The target was a Rap1a/Tai family immunity protein from Pseudomonas.

Target sequence: MKAGIAAAISLVGLIQCGGAMADGNDLLADCSEAIRFQETRVSDPSASSYCNGEVSGVMNTMYLLNEFLPKDMKTCFPPEIKTKQTVRIVVKHLQDNPTILHLPASHLILGALHGAYACK

Starting nanobody, numbered sequentially along the chain: DVQLVESGGGLVQAGGSLRLSCAASGFTFSDVVMYWGRQAPGKGREWVSGIGYDGTLKAYASSVKGRFTISRDNAKNTLYLQMNNLKPEDTALYYCVKKEIDLDFDTGTWRPFDYWGQGTQVTVSS

Structure prediction before any mutation:
Amino acid sequence: MKAGIAAAISLVGLIQCGGAMADGNDLLADCSEAIRFQETRVSDPSASSYCNGEVSGVMNTMYLLNEFLPKDMKTCFPPEIKTKQTVRIVVKHLQDNPTILHLPASHLILGALHGAYACK
Amino acid sequence: DVQLVESGGGLVQAGGSLRLSCAASGFTFSDVVMYWGRQAPGKGREWVSGIGYDGTLKAYASSVKGRFTISRDNAKNTLYLQMNNLKPEDTALYYCVKKEIDLDFDTGTWRPFDYWGQGTQVTVSS
Repeated sequence: MKAGIAAAISLVGLIQCGGAMADGNDLLADCSEAIRFQETRVSDPSASSYCNGEVSGVMNTMYLLNEFLPKDMKTCFPPEIKTKQTVRIVVKHLQDNPTILHLPASHLILGALHGAYACK
Repeated sequence: DVQLVESGGGLVQAGGSLRLSCAASGFTFSDVVMYWGRQAPGKGREWVSGIGYDGTLKAYASSVKGRFTISRDNAKNTLYLQMNNLKPEDTALYYCVKKEIDLDFDTGTWRPFDYWGQGTQVTVSS
């Protein structure tokens, strides 16, 4: 009864959290909460943590895979970045591009960060 | 402590072959993507090749593709680079590289950090 016990609470949690299948609308909502916390020290901790986790996860993957990519797809991050800076980059990208908000959150984070830090 | 010790460099004639090795310790080698980098005289460091955790994903700089083969032996914690059809422009100090990411939850800081070995010299005479 694995699905029974975990599914009662975790199915609702998994559906609502929507990790791998979250889209740009979900990402914008969660990352806007992360920014609100930075500005007011009051926010939904779950939304803030979710935003930071997704953005950091994409950054980690981009960094590790960079050497496997063609030159024009490589990303050149600064030697050190505050996660609040990357979150603001992502939020601006989403706000500027409402027509793509239906796309997966990871794709939109990738596009935002590559656009900001493409290797010259 | 992470240690990366390269070996197998030397002097070779153009068209020749060398096999580089990197002995790795201080981390779980099979959990880590590994890379070869090089630095030619008077130039910056450049990427040569990379290999995924289980050795199936491999990538190469265009200048070495078809001539170099990266491989790993996870049982021996060893990374390899087979270099064939060597050219004078392949002359460089060759490094074994491990990428690391330091994510500090308290400060909200994302910091990539690479471990580079001491290198092994490859010199290709014309």

All structures and outcomes were computed, and none was measured experimentally.

## Trial 1: I101E

The binder's CDR3 substitution I101E was predicted to bind far more weakly than the parent, the best design so far. Isoleucine had rested against target N60 and Y63, whereas the variant could not be placed reliably. Burying a charge there was probably costly.

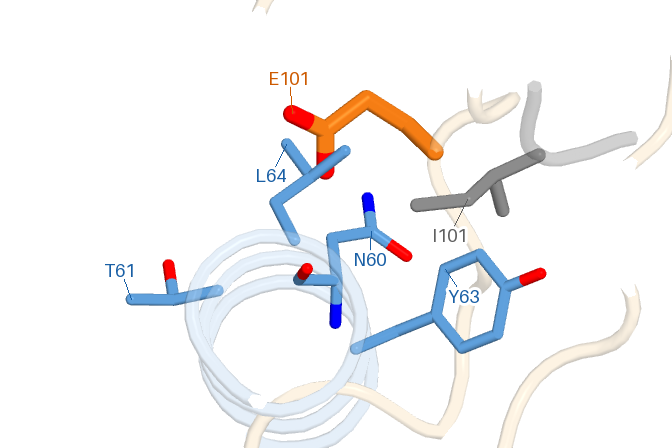
I101E overlaid on the parent pose, with the old side chain gray, the new one orange and target N60, Y63 and L64 blue. In every panel, a dashed line is a polar contact in that particular model; the discussion ignores those that don't recur across predictions.

## Trial 2: K99Y

K99Y, in CDR3, was far inferior by the score. Lysine had lain against target Y63 and E67, hydrogen bonding to the Y63 backbone and forming a salt bridge with E67. Tyrosine gave no dependable binding model, plausibly because a neutral ring cannot replace that charge pair.

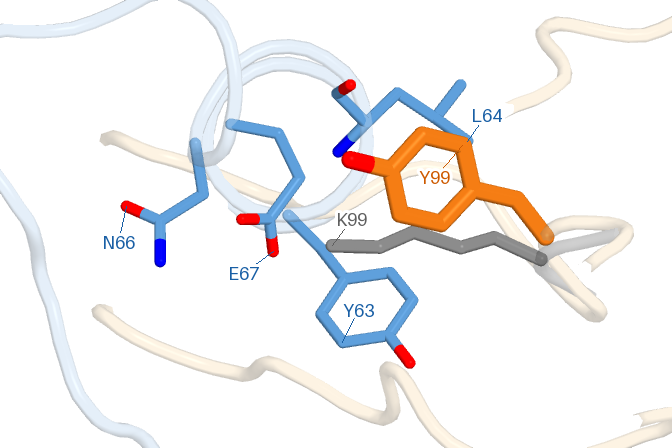
K99Y overlaid on the parent pose, near target Y63, L64 and E67.

## Trial 3: T109W and D114W

Together, T109W and D114W in CDR3 were expected to hurt greatly. Binder T109 had touched target E80 and hydrogen bonded to K82, while binder D114 had hydrogen bonded to target Y63. Exchanging both small polar groups for bulky rings left the pose uncertain, and either could have been responsible.

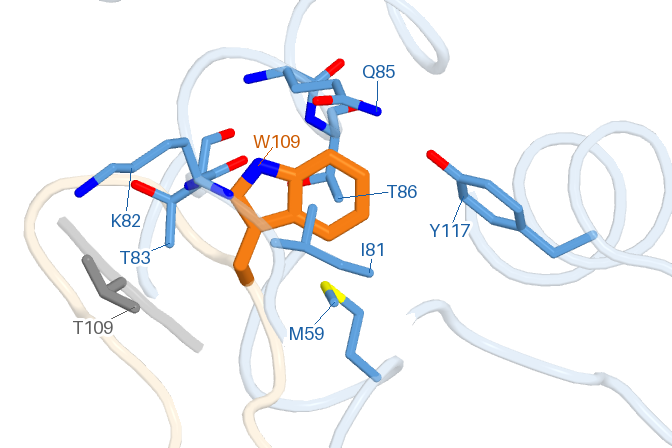
T109W overlaid on the parent pose, near target I81, K82 and T83.

## Trial 4: I101M

With I101M in CDR3, the binder was predicted to bind more weakly. No reliable pose showed whether methionine could take over the contacts with target N60 and Y63. Since glutamate had also lost, the site seemed to favor isoleucine's branched shape as well as its hydrophobicity.

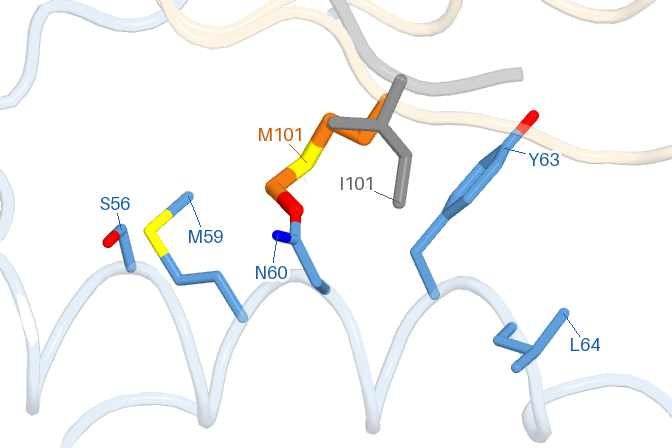
I101M beside target M59, N60 and Y63.

## Trial 5: P112W

The CDR3 substitution P112W was markedly inferior by the score. Proline had sat against target Y63, and the variant had no convincing placement. Tryptophan may have crowded the site or removed a useful backbone constraint.

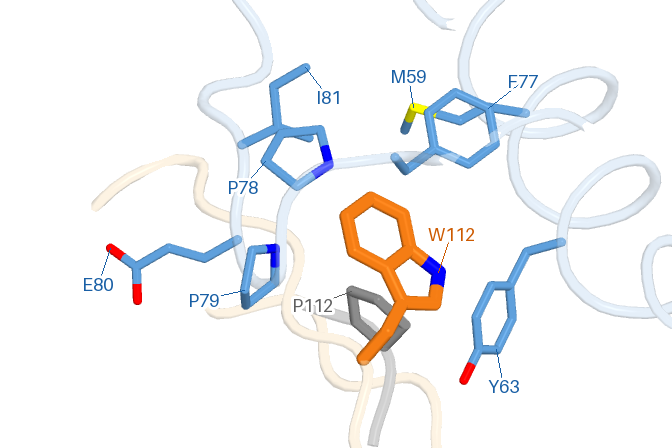
P112W beside target Y63, F77 and P79.

## Trial 6: I51F and L103F

Combining I51F in CDR2 with L103F in CDR3 was predicted to weaken binding greatly. Binder I51 had only grazed target F68, while binder L103 had contacted target S56. The larger rings may have fitted poorly, but the complex was too uncertain to assign a cause.

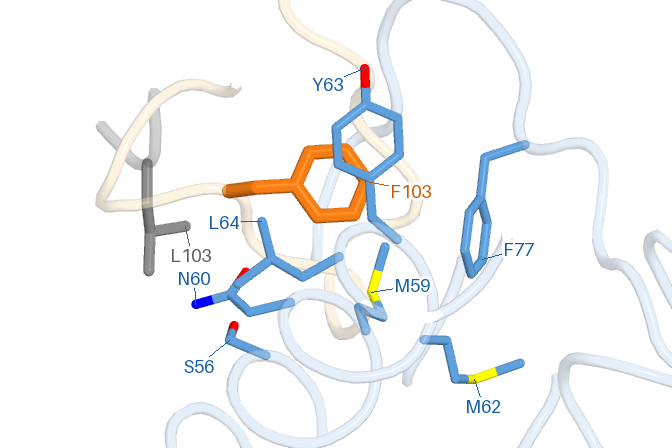
L103F overlaid on the parent pose, near target S56, M59 and N60.

## Trial 7: P112V

P112V in CDR3 was expected to hurt severely. Proline's contact with target Y63 again gave way to an unreliable pose. Losses with both a small and a large hydrophobic replacement suggested that proline's ring helped shape the loop.

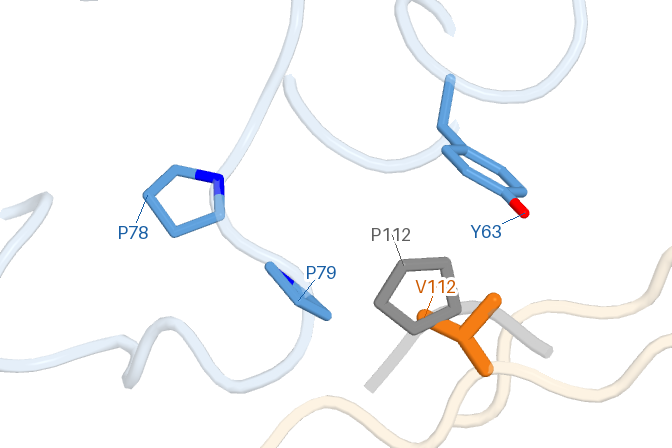
P112V beside target Y63, P78 and P79.

## Trial 8: Y53S

The CDR2 variant Y53S was predicted to bind more tightly and became the parent. Neither tyrosine nor serine touched the target consistently, so the contacts did not explain the gain.

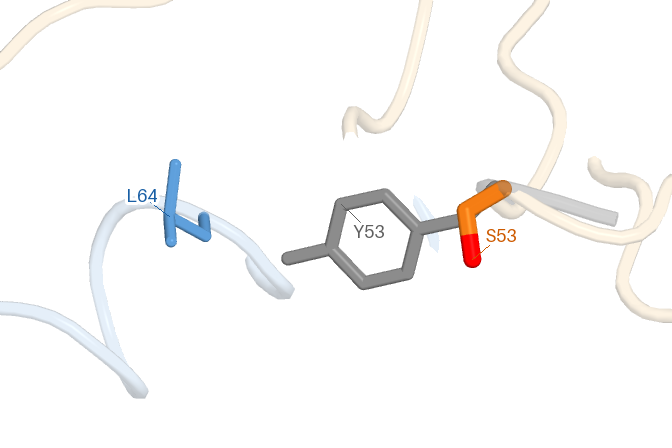
Y53S shown with target L64.

## Trial 9: I51W

Against the new parent, I51W in CDR2 was far inferior by the score. Both side chains merely brushed target F68. Elsewhere, binder V33 gained contact with target L64, but binder Y35 and K99 lost their hydrogen bonds to the backbone of target L64 and Y63, respectively. Extra bulk probably disturbed neighboring residues.

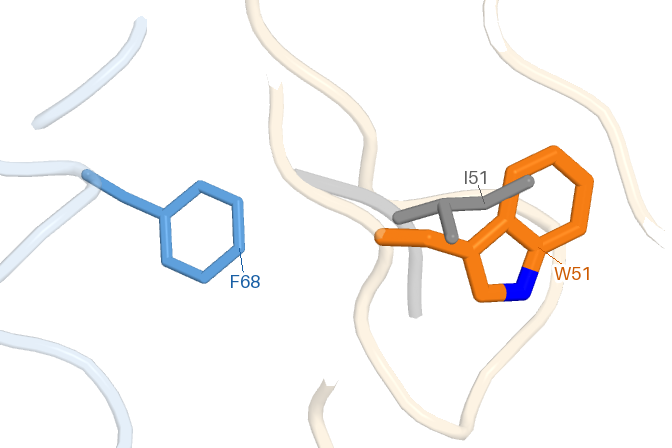
I51W near target F68, with the parent overlaid on the variant's pose.

## Trial 10: G52Y and D114F

A binder carrying G52Y in CDR2 and D114F in CDR3 was predicted to bind much more weakly. Glycine had scarcely reached target F68, while aspartate had leaned on and hydrogen bonded to target Y63. No trustworthy pose emerged. Phenylalanine's side chain cannot make that bond, but crowding at position 52 was also plausible.

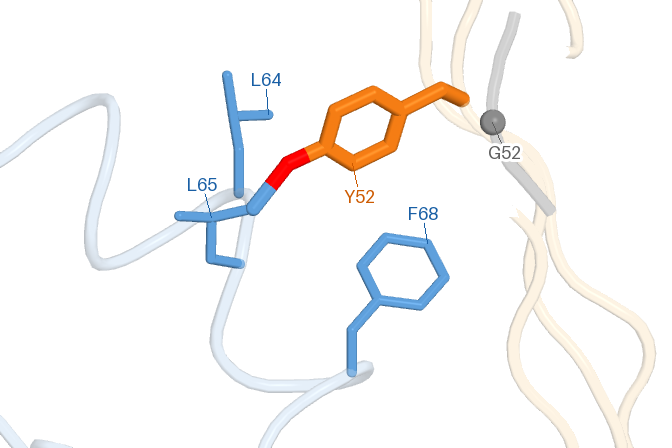
G52Y beside target L64, L65 and F68.

## Trial 11: L57F and G108D

L57F in CDR2 with G108D in CDR3 was superior by the score, and both were carried forward alongside Y53S. Binder position 57 exchanged contact with target F68 for L65. Binder G108 had hydrogen bonded to target T83 through its own backbone. Aspartate instead nestled against target K82 and K84, hydrogen bonding to the T83 side chain and the backbone of T83 and K84. A carboxylate suits such a site, where backbone amides lie near positive lysines.

The pose also shifted. Binder Y35 and W47 gained contact with target F68, and binder L103 with target S56. Binder V33 left target F68, and binder Y35 and K99 lost packing against target E67. This trial could not apportion the gain between the substitutions.

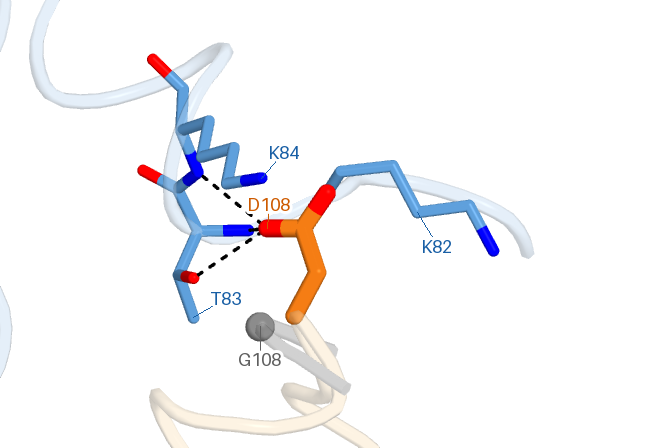
G108D beside target K82, T83 and K84.

## Trial 12: F105L

F105L in CDR3 was expected to hurt. Phenylalanine had spanned target N52, S56 and T83, whereas leucine reached only N52 and T83. The broader ring apparently covered this surface better.

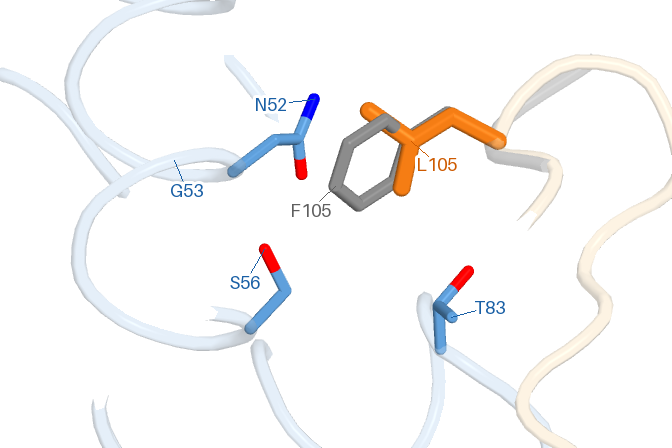
F105L beside target N52, S56 and T83.

## Trial 13: F57I

Predicted binding was far weaker with F57I in CDR2. Phenylalanine had rested on target L65, but isoleucine found no lasting partner. The binder shifted, and its W47, L103 and F105 lost contact with target F68, S56 and N52, respectively. New packing against target E67 and hydrogen bonds to K82 and T83 did not compensate, suggesting that the ring had steadied the wider interface.

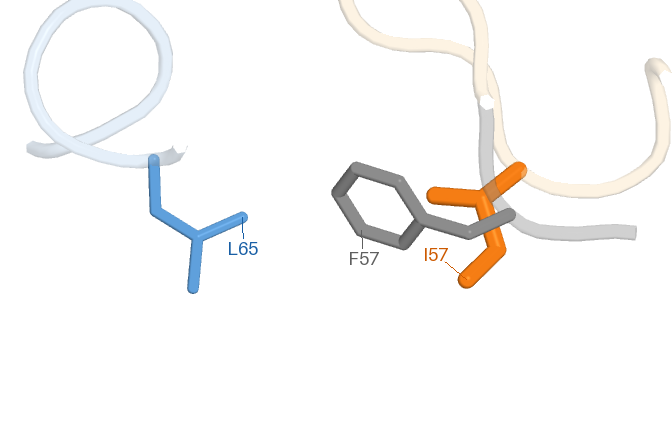
F57I shown with target L65.

## Trial 14: D108F

D108F in CDR3 was greatly inferior by the score. Aspartate's network with target K82, T83 and K84 shrank to backbone hydrogen bonding with T83. Binder T109 and W110 gained hydrogen bonds nearby, but binder L103 and F105 both left target S56, and F105 also left target N52. The carboxylate had probably helped seat the loop.

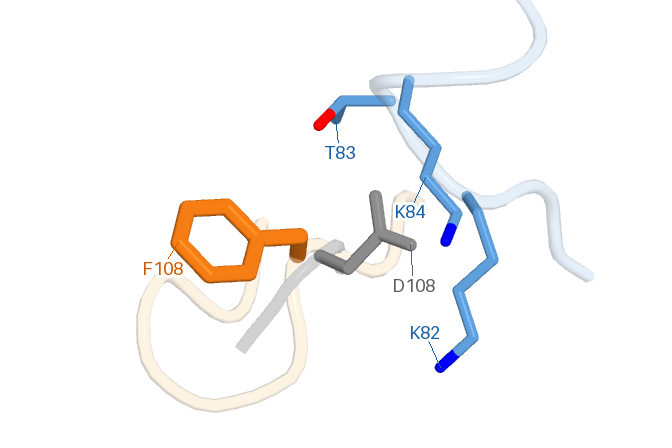
D108F beside target K82, T83 and K84.

## Trial 15: D108K and W110G

The CDR3 pair D108K and W110G was expected to hurt substantially. Binder W110 had packed among target M59, Y63, F77 and I81 and hydrogen bonded to N60. Glycine removed that side chain, while lysine reversed the charge that had faced target K82 and K84. Either could explain why no credible pose remained.

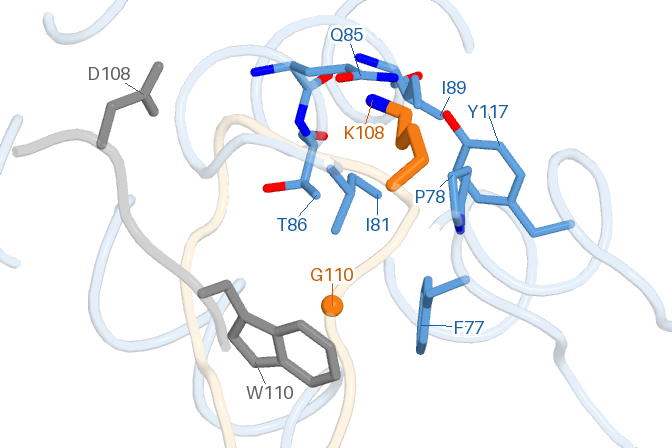
W110G and D108K overlaid on the parent pose, near target F77, I81 and T86.

## Trial 16: Y35N and D108Y

With Y35N in CDR1 and D108Y in CDR3, the binder was predicted to bind far more weakly. Binder Y35 had hydrogen bonded to the target L64 backbone and pressed against F68, which asparagine only skimmed. Binder Y108 bonded to target T83 through its backbone alone. The pose moved, and despite some new contacts, binder K99 lost its salt bridge with target E67. Both substitutions may have contributed.

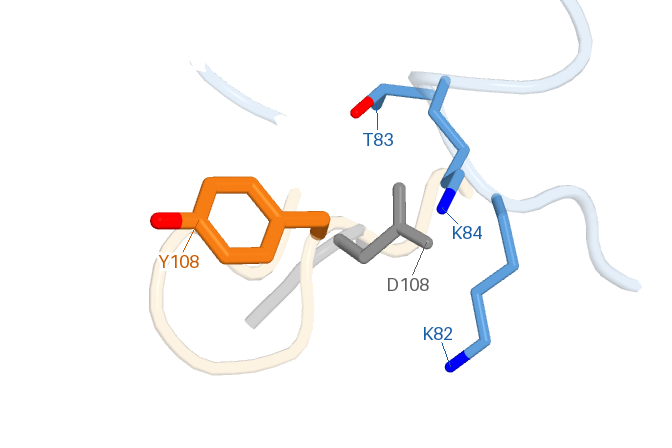
D108Y beside target K82, T83 and K84.

## Trial 17: Y35F

Y35F in CDR1 was inferior by the score. The ring stayed against target F68, but the hydrogen bond to the target L64 backbone disappeared. Because only the hydroxyl was removed, that bond was the likely source of the difference.

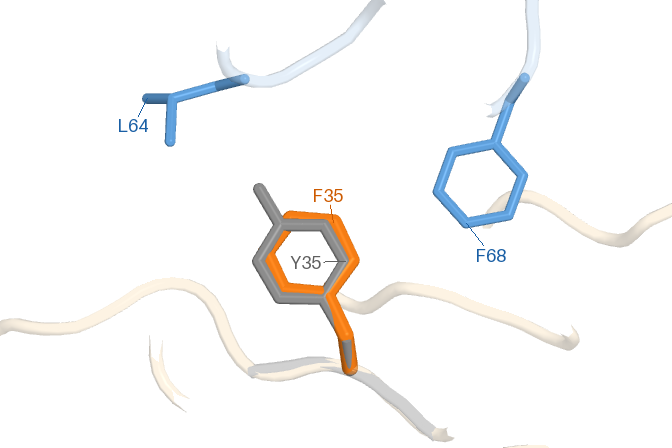
Y35F near target L64 and F68, with the parent overlaid on the variant's pose.

## The resulting design

The best design, from trial 11, carried Y53S, L57F and G108D. It was far superior to the start by the score, and its interface was predicted with moderate confidence.

Final sequence: DVQLVESGGGLVQAGGSLRLSCAASGFTFSDVVMYWGRQAPGKGREWVSGIGSDGTFKAYASSVKGRFTISRDNAKNTLYLQMNNLKPEDTALYYCVKKEIDLDFDTDTWRPFDYWGQGTQVTVSS

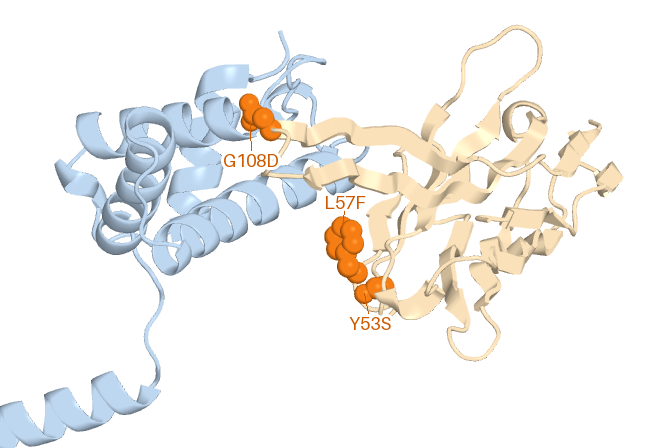
The final complex, with the target pale blue, the binder pale orange and the substituted side chains as orange spheres.

In the binder's CDR3, the predictions favored aspartate at 108 against target K82 to K84, tryptophan at 110 among target M59, Y63, F77 and I81, and lysine at 99 opposite target E67. They also favored branched I101, rigid P112 and hydrogen-bonding D114 around target Y63, with a broad ring at binder position 105. Support for W110 and D114 was less direct, since neither was changed alone.

Outside CDR3, the predictions favored phenylalanine at 57 against target L65, tyrosine at 35 to reach both target F68 and the L64 backbone, and serine over tyrosine at 53. They argued against adding bulk at binder position 51, placing a negative charge at 101, replacing proline at 112, or trading well-paired polar groups for hydrophobic rings.